Student: How can a small helical binder cover exposed aromatic rings while satisfying the polar groups around them? That is the problem at this site on an XRE family transcriptional regulator from Hyphomicrobiales.

The target is MSATKNFGTILRELRKLRELTQEDLALRTDRSVDAVSQWERGVYWPNFETLVRLGKALDVPVRVFFQEGDLVQSEQRAMLEIQAGVILSGLSDGDLAIAVEQLKALAKRGQSA

The 63-residue starting binder is SRTLLEYVKSDLTPEEIAEAVKKFGAEAFLIAVARDPDLSEELARLSDRVLRENGLAPYPPDN

Computed backbone of the complex, before any changes:
């Protein structure tokens, strides 16, 4: 998968995670809906100023759009890991502690099987 | 010679931005800068300007 296609996929999934339409995102970034569609389809890169606006609009650091993780193994797994990171970063300290305990229980169950 | 990461972690001048882009490509430079946790709005605007002025931008002009 090309780097622009990977960026577009991450952008689309994070927009959906935030429950925004392409029009909502266009308004938040002061860009056209057509531009948002083209970025999500991997047609071309947004410029750096737009990348900063996208990060603010979606409440994520810009580097999140360029995370690959261990993408060689599975694109679907890599995307879930990105989404999980974004969800965790938005939790309160108390909720994060609860989430970590749930994740530990899952990790132990999977290793025992 | 300097790696792309060494360029990105330095205080990039317009000349160094153009040099890094010519050496490594605009796409690689964009990705490396965008991954840097210290990306500032000032660096973003400078990089956009330098890439456009040198015909190296991997994106269309903003309309």
């Amino acid at each position: 998968m090309s780097a622009t296609k990977n960026f577009g996929t991450i952008l689309r999934e994070l927009r959906k995670l935030r429950e925004l339409t392409q029009e909502d995102l266009a308004l938040r970034t002061d860009r056209s809906v057509d531009a948002v569609s083209q970025w999500e389809r991997g047609v071309y890169w947004p410029n750096f100023e737009t990348l900063v606006r996208l990060g603010k609009a979606l409440d994520v650091p810009v580097r999140v759009f360029f995370q690959e993780g261990d993408l060689v193994q599975s694109e679907q797994r890599a995307m879930l890991e990105i989404q999980a990171g974004v969800i965790l970063s938005g939790l309160s300290d108390g909720d994060l502690a609860i989430a970590v305990e749930q994740l530990k229980a899952l990790a132990k169950r999977g290793q025992s099987a | 010679s300097r790696t792309l990461l060494e360029y990105v972690k330095s205080d990039l001048t317009p000349e160094e931005i153009a040099e890094a882009v010519k050496k490594f490509g605009a796409e690689a430079f964009l990705i490396a800068v965008a991954r840097d946790p210290d990306l500032s709005e000032e660096l973003a605007r400078l990089s956009d300007r330098v890439l456009r002025e040198n015909g190296l931008a991997p994106y269309p002009p903003d309309n």

Tutor: The binder's second and third helices and its tail lie against target W45, F48 and F66. All structures and binding changes here are computed, not measured. Each variant is compared with its parent, the best design so far.

Student: Take E27Q+D48M. Binder E27 rests on target W45, while D48 hydrogen-bonds to the backbone of target F48 and E49. Could this cost the binder some grip?

Tutor: Yes, the predicted grip loosens sharply, and no reliable binding position emerges. Methionine cannot reproduce aspartate's hydrogen bonds, a plausible cause, though E27Q may contribute.

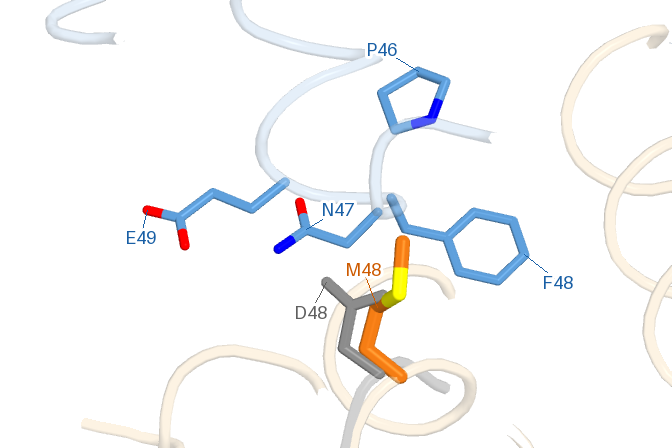
D48M is overlaid on the parent's pose near target P46, N47, F48 and E49, with the old side chain gray, the new one orange and target residues blue. Each close-up shows one of several predicted models, with close polar atoms joined by dashes; the description keeps to bonds found in a majority of the models.

Student: In V33N+L39V, binder V33 starts against target F48, and L39 against target V52 and V62. Does binding rise?

Tutor: No, predicted binding falls steeply, leaving the placement uncertain. A polar amide beside a ring and a shorter hydrophobic side chain could both weaken the nonpolar contact.

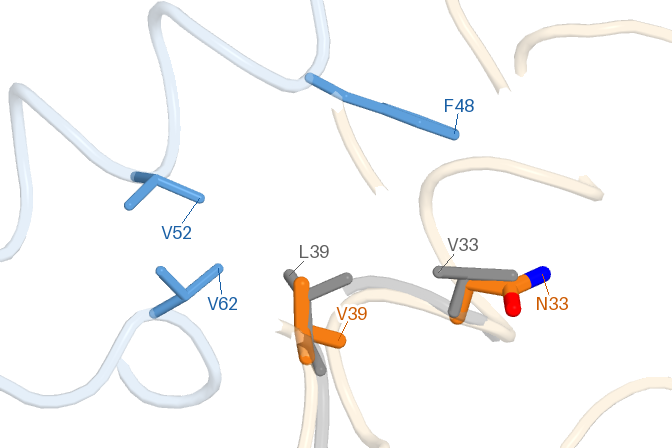
L39V and V33N are shown with target F48, V52 and V62.

Student: D48N+Y59D alters that hydrogen-bonding aspartate and the tail tyrosine lying on target W45, P46 and N47. Might it bind more poorly?

Tutor: Yes, far poorer binding is expected, with no trustworthy arrangement. Asparagine lacks the charge that suits backbone NH groups, and aspartate lacks tyrosine's broad face. Either loss could matter.

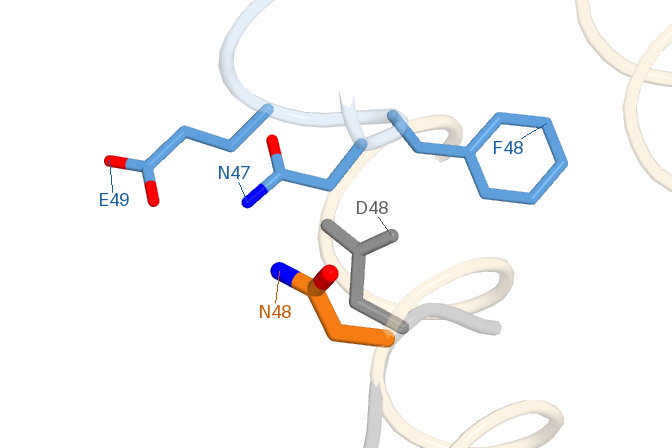
D48N is overlaid on the parent's pose near target N47, F48 and E49.

Student: Binder R35 lies on target F66, hydrogen-bonds to its backbone and forms a salt bridge with target E68. How does R35I+Y59R, which also replaces the tail tyrosine, change binding?

Tutor: It severely erodes predicted binding, and the docking becomes doubtful. Isoleucine cannot make arginine's polar bonds, and a flexible, charged R59 may cover the target less well than a ring.

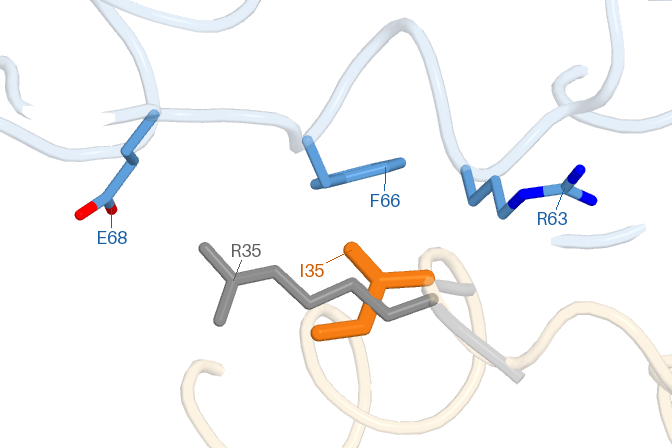
R35I is overlaid on the parent's pose near target R63, F66 and E68.

Student: Neither binder A26 nor L46 touches the target consistently. Would A26P+L46K be worth keeping?

Tutor: Yes, predicted binding improves, and this becomes the parent. The new residues make no steady contact either, so the interface does not explain it. Proline might stabilize the start of the second helix, or lysine might suit an exposed position.

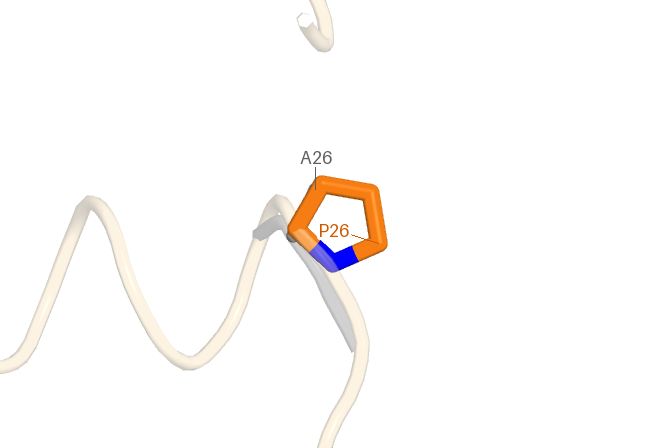
A26P is shown, with no target residue near enough to draw.

Student: Binder I31 sits on target W45 and F66, and L39 now touches target V62. Does I31P+L39E make the binder less effective?

Tutor: Yes, much less effective in the prediction, with no dependable pose. Proline within a helix disrupts backbone hydrogen bonding, and glutamate brings charge to a nonpolar patch. Both are suspects.

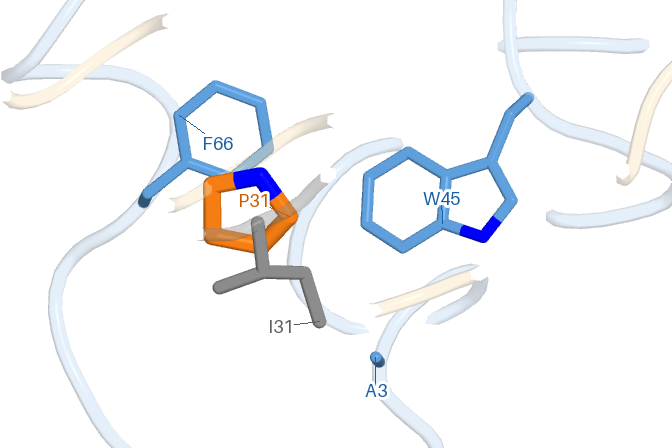
I31P is shown with target A3, W45 and F66.

Student: Could E27D+R35F+Y59N loosen the grip? Binder E27 now hydrogen-bonds to target W45, R35 holds target F66 and E68, and Y59 covers target W45 through N47.

Tutor: Yes, the modelled grip loosens greatly, and the binder has no clear placement. Aspartate has less reach, phenylalanine cannot form a salt bridge, and asparagine offers little packing surface. Their effects cannot be separated.

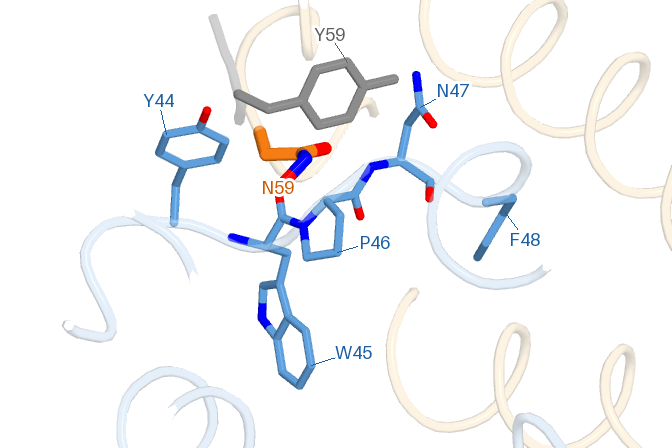
Y59N is shown with target Y44, W45, P46, N47 and F48.

Student: Does binding rise after F29R+I31P? Binder F29 leans on target F48, and I31 on target W45 and F66.

Tutor: No, predicted binding drops a long way, and the pose is unreliable. Both variants containing P31 fare badly, consistent with a distorted helix, but F29R may also hurt.

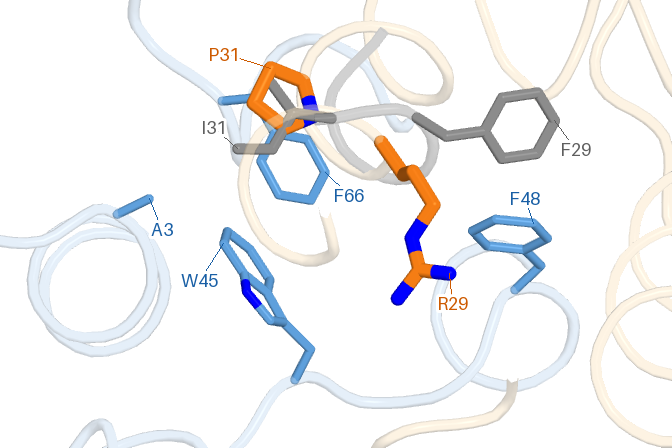
I31P and F29R are shown with target A3, W45, F48 and F66.

Student: Binder F29 and A44 both contact target F48. Might F29H+A44I bind more poorly?

Tutor: Yes, much poorer binding is expected, without a convincing complex. Histidine is more polar than phenylalanine, and isoleucine may crowd a space that fits alanine.

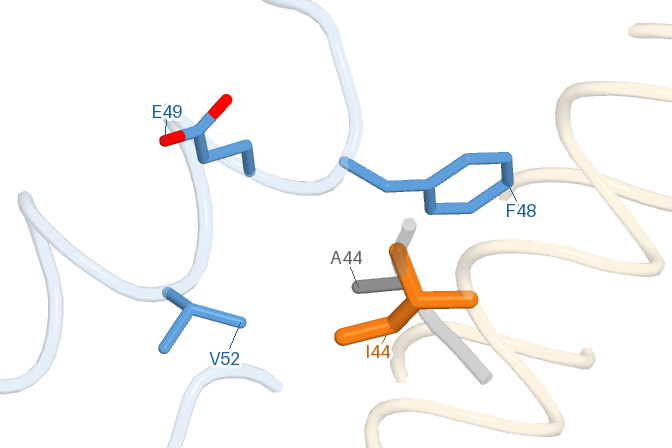
A44I is shown with target F48, E49 and V52.

Student: R35S+D48A replaces the arginine bonded to target F66 and E68 and the aspartate bonded to the backbone of target F48 and E49. What happens to binding?

Tutor: Predicted binding erodes badly. S35 only grazes target R63 and F66, A48 only brushes target F48, and binder F29 loses that ring. The small side chains apparently cannot replace the lost salt bridge and hydrogen bonds.

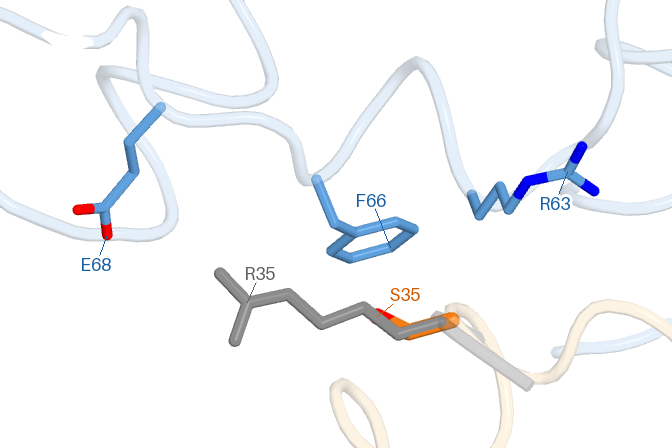
R35S is shown with target R63, F66 and E68.

Student: Would L39V+D48H be worth adopting? Binder L39 touches target V62, and D48 sits against target N47 and F48 while making those backbone bonds.

Tutor: No, predicted binding declines heavily, and the placement is unresolved. Histidine probably mimics a compact carboxylate poorly. Every replacement of D48 so far accompanies a large loss, though always with a partner, here a shortened L39.

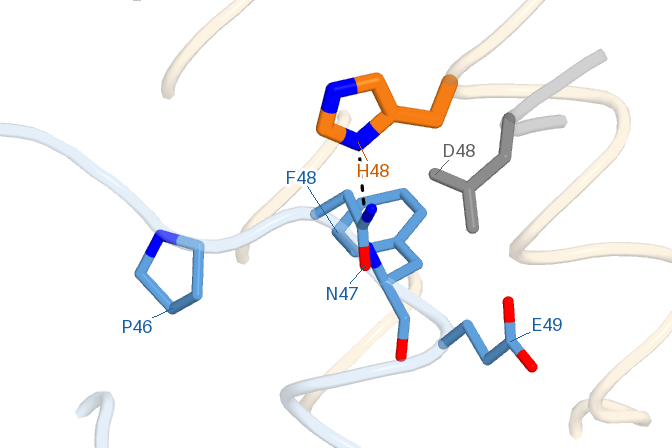
D48H is shown with target P46, N47, F48 and E49.

Student: Binder S40 has no steady target contact, while S47 touches target F48. Does S40T+S47L make the binder less effective?

Tutor: No, it is predicted to be more effective and becomes the parent. L47 lies against target F48, and T40 skims target V52. Leucine's larger nonpolar surface probably suits the ring, although T40 may help. The gain comes despite binder L39 leaving target V62 and binder D48 approaching the like-charged target E49.

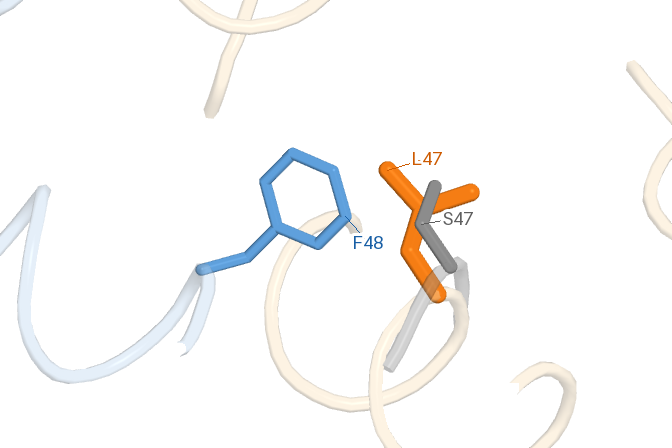
S47L is shown with target F48.

Student: Binder L30 touches target W45, F48 and F66, while E42 makes no lasting contact. Could L30Y+E42D cost some grip?

Tutor: No, the predicted grip tightens, making this the parent. Y30 keeps those contacts, reaches target L51 and hydrogen-bonds to the backbone of target P46. Elsewhere, binder P58 gains contact with target W45, E27 loses its hydrogen bond to that residue, and F29 leaves target F48. D42 stays off the interface, so a ring that both fills space and supplies a hydroxyl is the likelier cause.

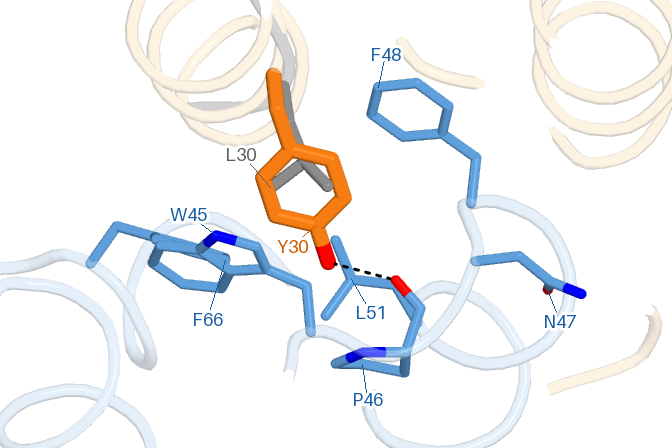
L30Y is shown with target W45, P46, N47, F48, L51 and F66.

Student: Does binding rise after A18V+V21A+D62Q? Binder A18 and V21, in the first helix, make no steady contact, and D62 just brushes target N47.

Tutor: Yes, predicted binding rises, and this becomes the parent. Q62 lies on target P46 and N47, hydrogen-bonding to target T50 and the backbone of target W45 and N47. Binder E27 regains its hydrogen bond and L39 meets target F48, while binder P58 and N63 lose contacts. Glutamine's reach and ability to both donate and accept hydrogen bonds may explain the gain, though V18 and A21 could act indirectly.

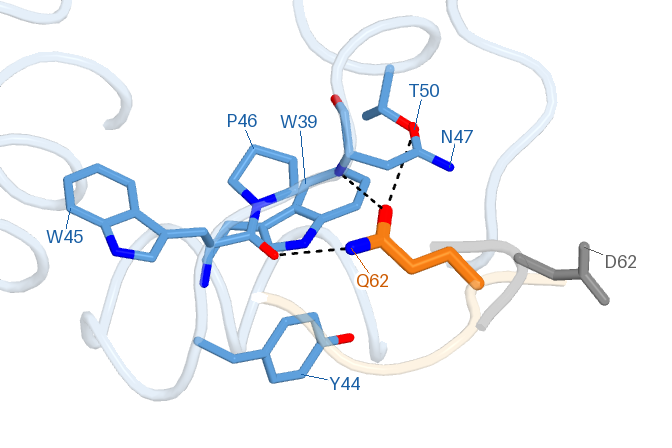
D62Q is shown with target W39, Y44, W45, P46, N47 and T50.

Student: Y30I+P60V changes the tyrosine among target W45, F48, L51 and F66, and the proline on target Y44. Might it bind more poorly?

Tutor: Yes, far poorer binding is expected. V60 still touches target Y44, but I30 retains only target F48. The hydrogen bond to target P46 disappears, as does binder E27's to target W45. Isoleucine probably underfills the space, though losing proline could also loosen the tail.

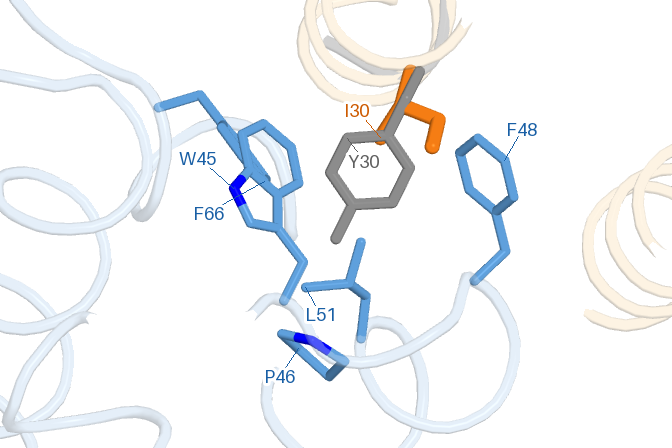
Y30I is shown with target W45, P46, F48, L51 and F66.

Student: Binder E41 forms a salt bridge with target K56 but sits near the like-charged target E49, and Y59 covers target W45 through N47. How does E41W+Y59I change binding?

Tutor: It erodes predicted binding, so the parent stays. W41 spreads over target E49, V52, R53 and K56, but I59 scarcely reaches target W45. Binder E27 and Q62 lose their hydrogen bonds to that tryptophan, and L39 leaves target F48. The added packing seemingly cannot offset losing the salt bridge and tyrosine ring.

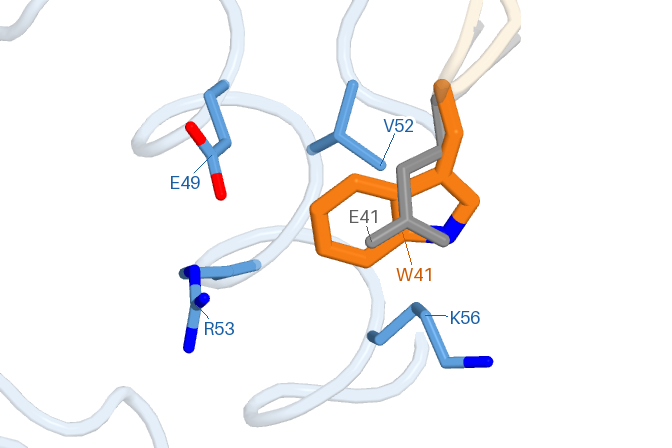
E41W is shown with target E49, V52, R53 and K56.

Student: Which design comes out best?

Tutor: The one carrying A18V+V21A+A26P+L30Y+S40T+E42D+L46K+S47L+D62Q. It is predicted to bind far better than the start, with a confidently modelled interface.

Its sequence is SRTLLEYVKSDLTPEEIVEAAKKFGPEAFYIAVARDPDLTEDLARKLDRVLRENGLAPYPPQN

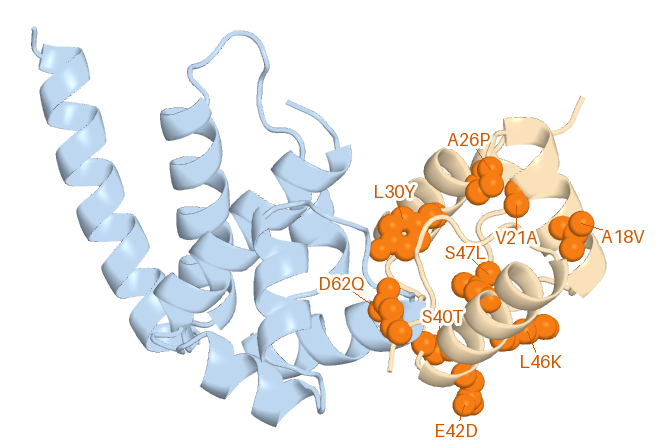
The final complex is shown with the target pale blue, the binder pale orange and side chains that differ from the start as orange spheres.

Student: What does this target want from a binder?

Tutor: The predictions favor nonpolar cover for its rings, surrounded by well-placed polar bonds. Binder Y30 fills the space among target W45, F48 and F66 while bonding to the backbone, and I31 and A34 add cover. Binder V33, L39, a small A44, L47 and L51 surround target F48. In the tail, Y59 and P60 cover target Y44 through N47.

For polar contacts, they favor binder D48 and Q62 against the target backbone, E27 at target W45, R35 at target E68 and, more tentatively, E41 at target K56. They disfavor proline at binder position 31, polar groups at 33 and 39, and losing the rings at 30 and 59 or the charges at 35 and 48. Because replacements always come in groups, each single-position preference remains an inference.